Scientist: The starting design is a nanobody with this sequence: QVQLVESGGGLVQPGGSLRLSCAASGFIFFFYDINWYRQVPGQGLEWVTSIEADGSTTYADSVKGRFTVSRDNPKSTVSLQMNSLKPEDTGVYYCMAISTLYPGLGHWGQGTQVTVSS

Its target is a transcriptional regulator: MSHRTPTDILVLHAVRVLGYAETARIAARFALPAEIAAEHLLDAQARGWVSHTAFAGDSGWSLTETGKMQGERLLAAELDRYGTRAVVVQVHRDFLPHNVTVADACTAWQLAEIGIGEDTGTIDETITRLAAAAHALAELEARLVAEMDRFAGYHQRFAYALERARTDPAWITATDRDSCHRVWFEFHEDLIASLGLTR

The predicted pose of the binder on its target:
């Protein structure tokens, strides 16, 4: 039976996995009503867990150090309540070799794209390596979602980005969209936050 | 559109100086650490120096004391002052920006050539 994460935890966690985002994007991350997400963000701000900052035409929410620790504490309590820690630990262990592949593929692609001479970095080679990672991500996600609903959607987002990358290579690593690398990084961050680990 | 544009490269005699510039656009510069790398002919990329979003700097041993990196956050620029240049410093110099929010992959400039020879 897959467990549902409480809305207040989901809002704080959306800030963690998105890094820096406005209310609308935070709400959309877990399909929450924007006004509900806004209320929770204001509550979290009052507790010193998030801050809202603006920089030359951009603005958004980010975690404070206290908010990072609180979010990890809440996620740890969730794992203990549902007895799902062992599954998440095992998924993280199985994830790590694939993370090496994705990191290497994305780095090789970026360097090749700008003309810095390294070997393997063609678009076809990159897509092949990322397709293998997409397959692994589907299996890892399915194991997590069997336990907890909040892990749903990573494979679908990654696969969409990978398909787009066939005709627009910006979908491999661009930071202004749900590129392959950004979705993969977010998944890794989710595992790290859930287990209280460091990179 | 995210861009990093290096400038200031050129030909200089040993013992001379050059000042490289990296102009950034299309992202929130405050959230990024900036790195300088160089590609020496016949070798791979070599890390040269980093300047963090907060202004903290680190240097490769081979350039320590000769190179100084600085950043101008309002202008979204990073400068690399290179003094006492040696032929071994010859290469293509790249700036690279890494997000402090999404570390790992960053944005690369096109590079600028530095040639140190008599």
């Amino acid at each position: 039976m897959s467990h549902r994460t409480p809305t207040d935890i989901l809002v704080l966690h959306a800030v963690r996995v998105l890094g820096y985002a406005e209310t609308a994007r935070i709400a959309a991350r877990f399909a929450l009503p924007a006004e509900i997400a806004a209320e929770h963000l204001l509550d979290a701000q009052a507790r010193g867990w998030v801050s809202h900052t603006a920089f030359a035409g951009d603005s958004g929410w980010s975690l404070t150090e206290t908010g990072k620790m609180q979010g990890e504490r809440l996620l740890a309590a969730e794992l203990d309540r549902y007895g799902t820690r062992a599954v998440v630990v095992q998924v993280h262990r199985d994830f790590l070799p694939h993370n090496v592949t994705v990191a290497d593929a994305c780095t090789a692609w970026q360097l090749a794209e700008i003309g810095i001479g390294e070997d393997t970095g063609t678009i076809d080679e990159t897509i092949t390596r990322l397709a293998a990672a997409a397959h692994a991500l589907a299996e890892l996600e399915a194991r997590l979602v069997a336990e907890m609903d909040r892990f749903a959607g990573y494979h679908q987002r990654f696969a969409y980005a990978l398909e787009r990358a066939r005709t627009d290579p910006a979908w491999i690593t661009a930071t202004d969209r749900d590129s392959c690398h950004r979705v993969w990084f977010e998944f890794h961050e989710d595992l790290i936050a859930s287990l209280g680990l460091t990179r | 559109q995210v861009q990093l544009v290096e400038s200031g490269g050129g030909l200089v005699q040993p013992g001379g100086s050059l000042r490289l510039s990296c102009a950034a656009s299309g992202f929130i510069f405050f959230f990024y650490d900036i790195n300088w790398y160089r590609q020496v002919p016949g070798q791979g990329l070599e890390w040269v120096t980093s300047i963090e979003a907060d202004g903290s700097t680190t240097y490769a041993d081979s350039v320590k004391g000769r190179f100084t990196v600085s950043r101008d956050n309002p202008k979204s620029t990073v400068s690399l002052q290179m003094n006492s240049l040696k032929p071994e410093d010859t290469g293509v110099y790249y700036c690279m920006a890494i997000s402090t929010l999404y570390p790992g992959l960053g944005h690369w400039g096109q590079g600028t050539q530095v040639t140190v020879s008599s």

How does it sit?

Colleague: All structures and binding outcomes here are computed, not measured. Numbering is sequential along each chain, without an antibody scheme. In CDR1, Ile28, Phe30 and Phe31 gather around target Tyr20 and Phe55. In CDR3, Leu101 meets target Tyr20, Tyr102 and Pro103 lie against target Phe185, and Leu105 nestles by target Gln110 and His181. Framework Leu45, Tyr94 and Trp108 cover target Ile116.

Scientist: How does F31Y+Y32K+P103D affect the bound state?

Colleague: It is predicted to be destabilised, so the start remains the parent sequence. Binder Phe31 ordinarily rests on target Tyr20 and Phe55, while binder Tyr32 has no steady partner. No reliable pose emerges, but replacing proline with a charge beside target Phe185 may be costly.

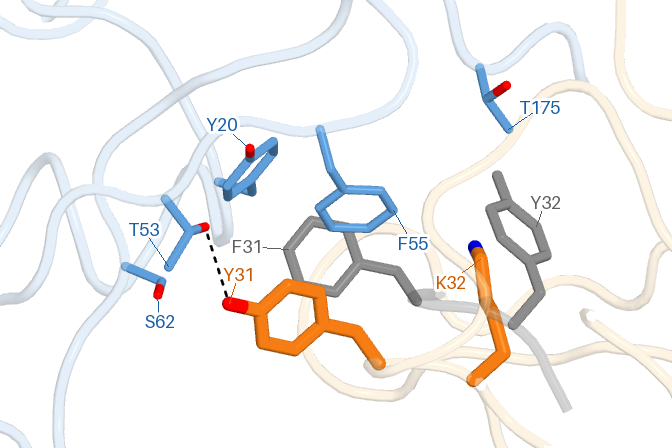
F31Y+Y32K near target Tyr20 and Phe55, with old side chains gray, new ones orange and target residues blue. Throughout, dashed lines are the polar contacts of just the one model drawn; the text counts only contacts that most of the models share.

Scientist: Where does L101F+G106K stand relative to the parent sequence?

Colleague: Far behind in predicted binding. The edits enlarge the side chain against target Tyr20 and replace a flexible glycine whose backbone hydrogen-bonds to target Gln110. The variant cannot be placed confidently, so contacts don't explain the loss.

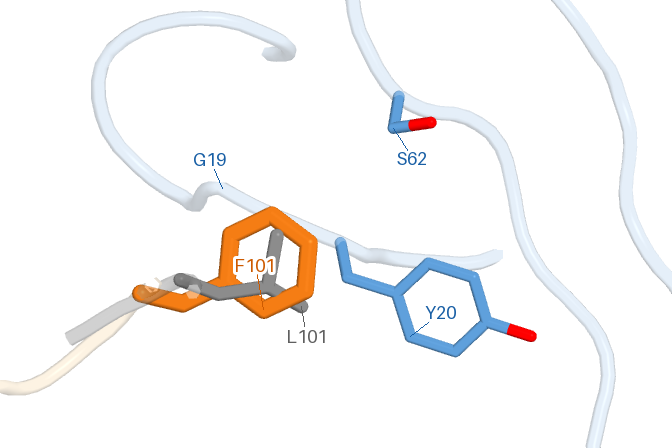
L101F beside target Gly19, Tyr20 and Ser62.

Scientist: Is F30P+L101F+H107N a gain-of-affinity variant?

Colleague: Yes, predicted affinity improves, and it becomes the parent sequence. Phe101 reaches target Gly19 and Ser62 as well as Tyr20, suggesting that a flat ring covers this patch better, though no edit is isolated. Pro30 keeps target Phe55, which binder Phe29 now contacts instead of Phe31. Asn107, like histidine, only grazes target Thr175.

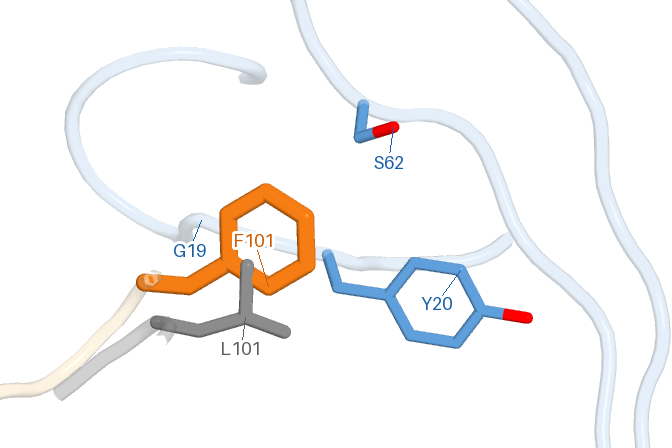
L101F beside target Gly19, Tyr20 and Ser62.

Scientist: Does F29M+F101Y+L105N sacrifice binding strength?

Colleague: Yes, predicted strength falls sharply, leaving no dependable pose. The binder loses a ring on target Phe55, adds a hydroxyl near target Tyr20, and turns polar where Leu105 meets target Cys106, Gln110, Thr173 and His181. Burying unpaired polar groups could be the cost.

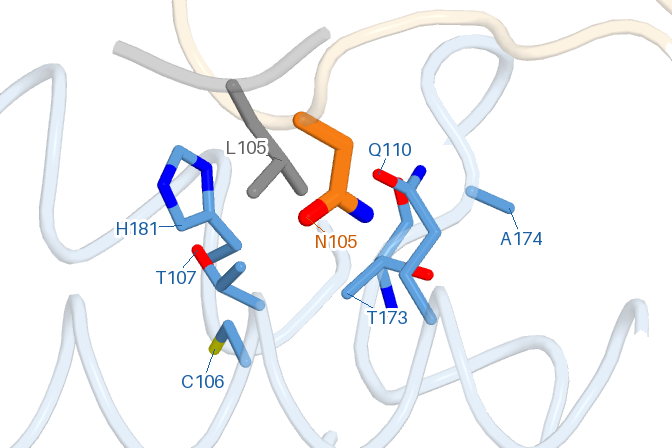
L105N laid onto the parent sequence's pose, near target Cys106, Gln110 and His181.

Scientist: What does P30R+F101L+N107H do to the bound state?

Colleague: It is strongly destabilised in the prediction, with no trustworthy pose. This amounts to the starting design with Arg30. Giving up Phe101's wider contact and putting a long, charged side chain by target Phe55 may both matter.

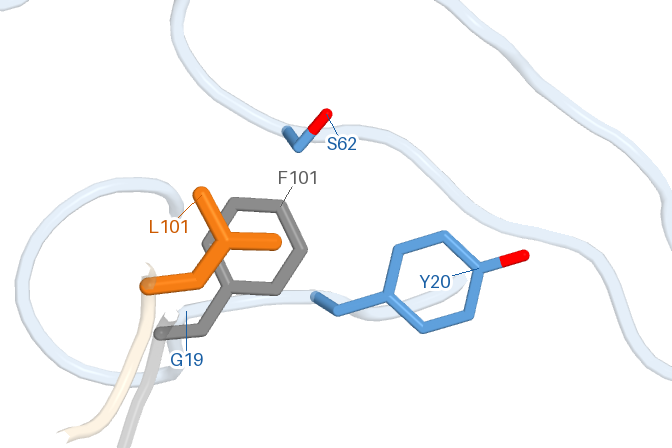
F101L beside target Gly19, Tyr20 and Ser62.

Scientist: How does F31L+G104S+L105Q compare with the parent sequence?

Colleague: It is predicted to trail far behind, its placement uncertain. The binder gives up a ring on target Tyr20 and a glycine skimming target His181 and Phe185. Leu105 again turns polar, plausibly weakening hydrophobic packing.

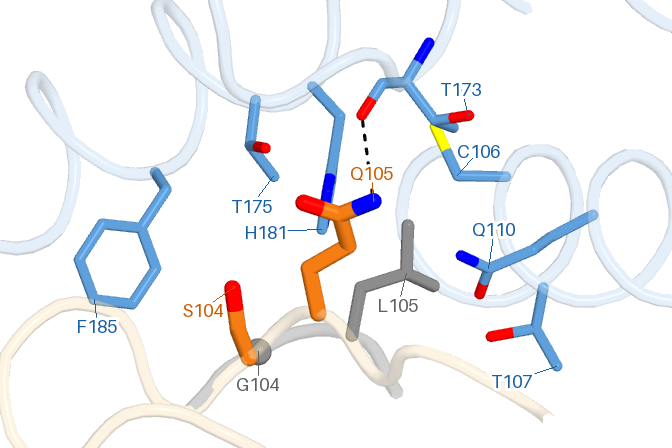
G104S+L105Q near target Gln110, His181 and Phe185.

Scientist: Does F27V+L105I+G106D gain affinity?

Colleague: No, predicted affinity drops. Val27 still just brushes target Phe55, and Asp106 keeps the backbone bond to target Gln110. Ile105 retains target His181 but trades Cys106, Gln110 and Thr173 for Thr175, Arg182 and Phe185, while binder Tyr102 adds target Leu18. These contacts don't clearly explain the decline.

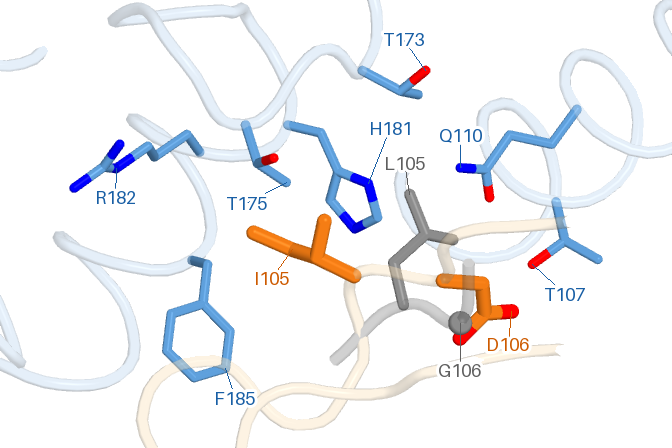
L105I+G106D near target Gln110, His181 and Arg182.

Scientist: Does P30F+F101L+Y102F cost binding strength?

Colleague: Yes, the predicted loss is large, and the pose unresolved. In the parent sequence, Tyr102 lies against target Thr175, His181, Arg182 and Phe185, hydrogen-bonding to His181 and the Arg182 backbone. Phenylalanine lacks its hydroxyl, but the two accompanying reversions could also be responsible.

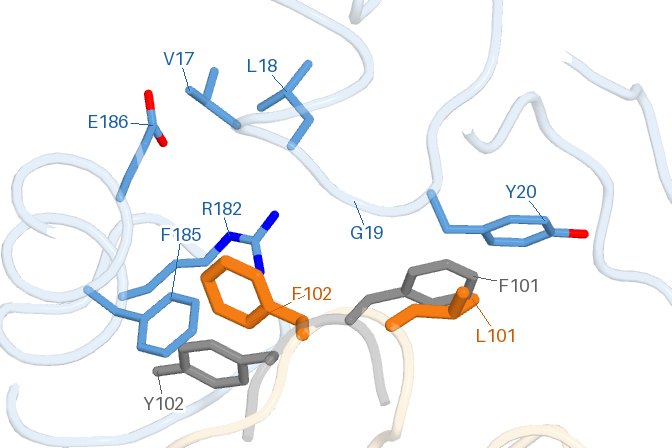
F101L+Y102F near target Tyr20, Arg182 and Phe185.

Scientist: How would you characterise the bound state with I28T+Y102D+G104K?

Colleague: Greatly destabilised, as modelled, with no convincing pose. Binder Ile28, which contacts target Tyr20, Phe55 and Asp58, becomes more polar, and two charges arrive near target Phe185. Stripping water from these groups is probably expensive.

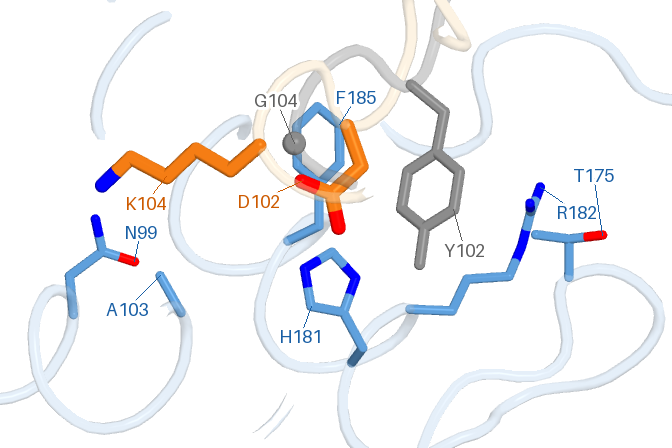
Y102D+G104K laid onto the parent sequence's pose, near target His181, Arg182 and Phe185.

Scientist: Where does Y102K+L105Y stand?

Colleague: Far behind the parent sequence in predicted binding. Its geometry is uncertain, but Lys102 could be repelled by target Arg182, and Tyr105 may be too bulky for leucine's place beside target His181.

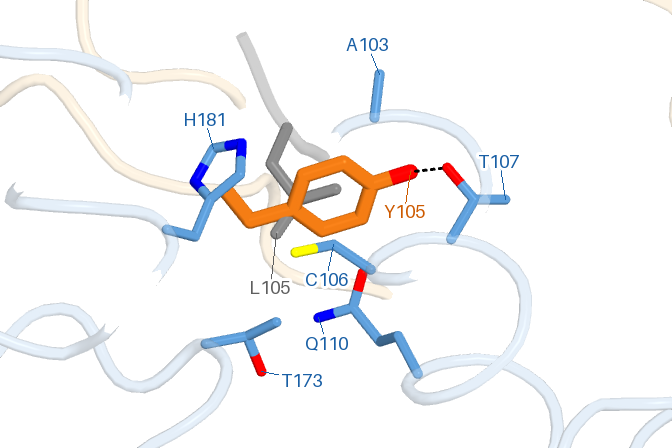
L105Y near target Cys106, Gln110 and His181.

Scientist: Does I28V+T58D+T100I raise affinity?

Colleague: Yes, computed affinity improves, making this the parent sequence. The smaller Val28 keeps target Tyr20, Phe55 and Asp58. Binder positions 58 and 100 have no steady target contact before or after. Binder Trp108 gains a hydrogen bond to target Gln110, so the benefit may be indirect.

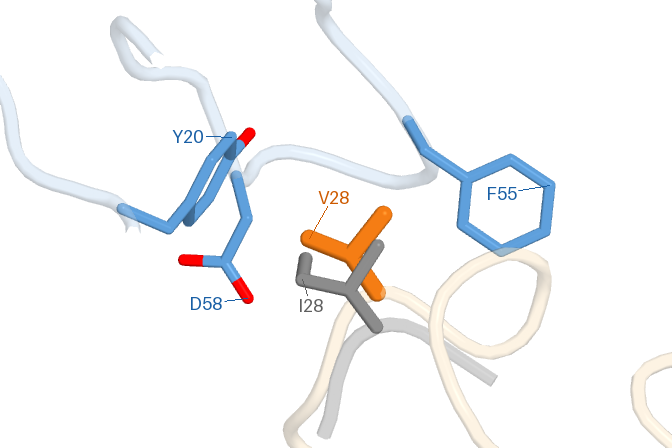
I28V beside target Tyr20, Phe55 and Asp58.

Scientist: Is binding strength sacrificed with G26S+F27Y+Y102R?

Colleague: Yes, heavily, in the prediction. Arg102 loses tyrosine's contacts and bonds to the backbone of target Tyr20, lying close to target Arg182, which presumably repels it. The pose shifts: binder Val28 leaves target Tyr20 and Asp58, while Ser26 and Tyr27 merely skim target Ala56.

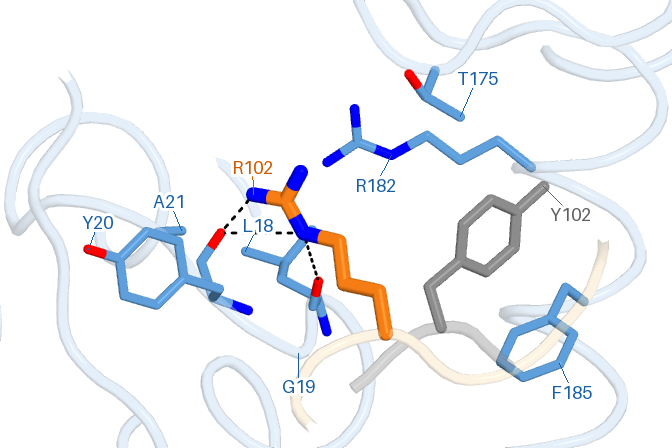
Y102R near target Tyr20, Arg182 and Phe185.

Scientist: What is the impact of V28I+F29K+Y102R on the bound state?

Colleague: It is predicted to be severely destabilised. The pose moves, and binder residues 28 to 31 lose their hold on target Tyr20 and Phe55. Arg102 bonds to the backbone of target Leu18, again near Arg182. That supports charge repulsion, though Lys29 may contribute.

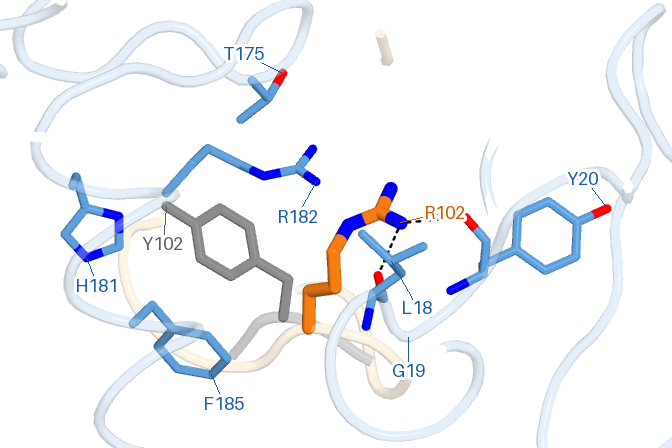
Y102R near target Leu18, Arg182 and Phe185.

Scientist: Where does I34M+Y102L+G106K rank against the parent sequence?

Colleague: Ahead in predicted binding, and all three edits carry forward. Leu102 keeps only target Phe185, so tyrosine's hydrogen bonds appear dispensable. Binder position 34 still has no steady contact. Lys106 preserves the backbone bond to target Gln110; its earlier appearance in a losing variant suggests that context matters. Binder Leu105 exchanges target Gln110 and Thr173 for Thr175 and Arg182, Gln39 gains target Ile116, and Trp108 loses target Leu111. No single edit can take the credit.

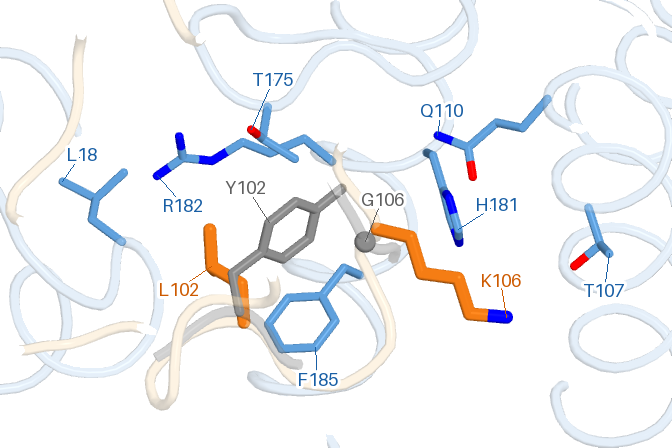
Y102L+G106K near target Gln110, Arg182 and Phe185.

Scientist: Is F31I+Y32H a gain in affinity?

Colleague: Yes, expected affinity rises, and this becomes the parent sequence. Ile31 contacts target Tyr20 and Phe55, where phenylalanine meets Tyr20 and Thr53, so a branched aliphatic group may fit those rings better. Binder position 32 remains without a steady partner, and Val2 gains target Asp176.

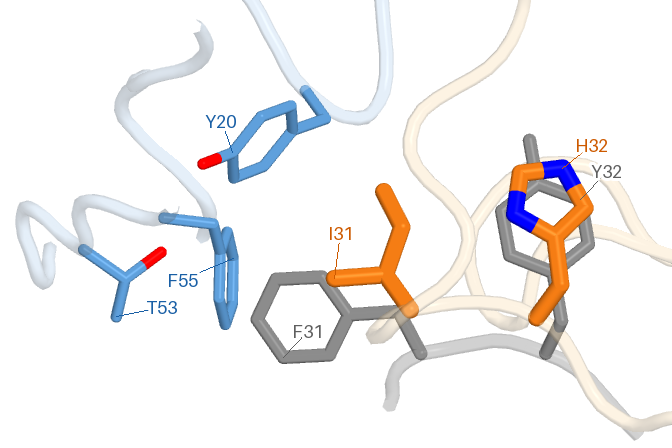
F31I+Y32H near target Tyr20, Thr53 and Phe55.

Scientist: Does P30V+F101P+L105Y give up binding strength?

Colleague: Yes, a great deal is predicted to go, along with any reliable pose. Binder Pro30 is replaced beside target Phe55. Proline at 101 removes the ring on target Tyr20 and constrains the loop, while Tyr105 may again crowd target His181.

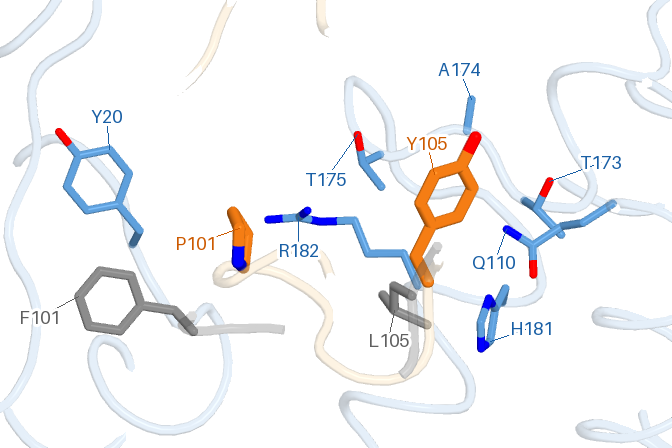
F101P+L105Y near target Tyr20, Thr175 and His181.

Scientist: How does the bound state respond to G26F+F101V+L105I?

Colleague: It is markedly destabilised in the prediction, with placement unclear. A bulky ring replaces the glycine grazing target Asp176, and Val101 probably cannot span target Gly19, Tyr20 and Ser62. Ile105 alters the branching against target His181 and Phe185. Any of these could contribute.

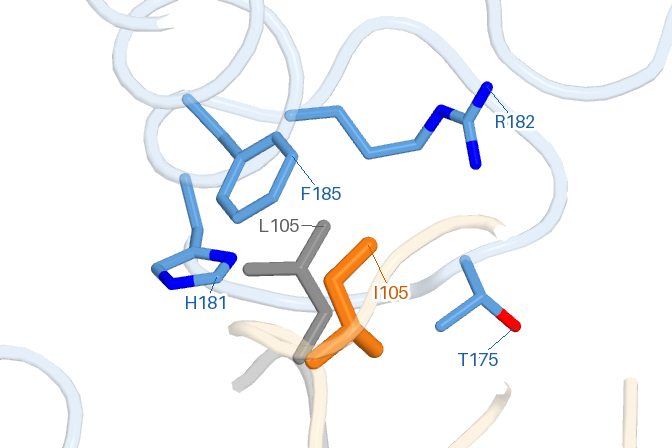
L105I near target Thr175, His181, Arg182 and Phe185.

Scientist: Which design is best overall?

Colleague: The one carrying I28V+F30P+F31I+Y32H+I34M+T58D+T100I+L101F+Y102L+G106K+H107N. It is predicted to bind far better than the start, with a confidently modelled interface. Its sequence is: QVQLVESGGGLVQPGGSLRLSCAASGFVFPIHDMNWYRQVPGQGLEWVTSIEADGSTDYADSVKGRFTVSRDNPKSTVSLQMNSLKPEDTGVYYCMAISIFLPGLKNWGQGTQVTVSS

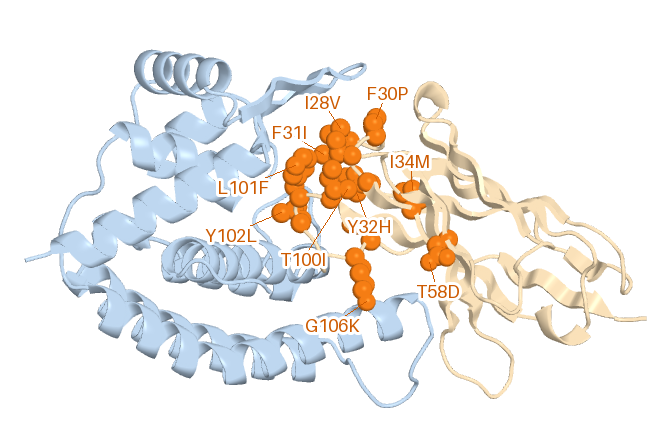
The whole final complex, with the target pale blue, the binder pale orange and side chains that differ from the start as orange spheres.

Scientist: What does this target want from a binder?

Colleague: The predictions favor well-fitted nonpolar side chains on its aromatic residues. Compact Val28, Pro30 and Ile31 cover target Phe55, and aromatic Phe101 joins Ile31 on target Tyr20. Leu102, Pro103 and Leu105 gather on target Phe185, with Leu105 also against target His181. Hydrogen bonds link binder Trp108 and the backbone at 106 to target Gln110, and Asn107 to target Thr175. Framework Gln39, Leu45 and Tyr94 cover target Ile116.

They disfavor variants with charges at binder positions 29, 30 or 102 to 104, including arginine near target Arg182, and every variant that replaces Phe101 or Leu105. Because the edits come in groups, each of these preferences is an inference.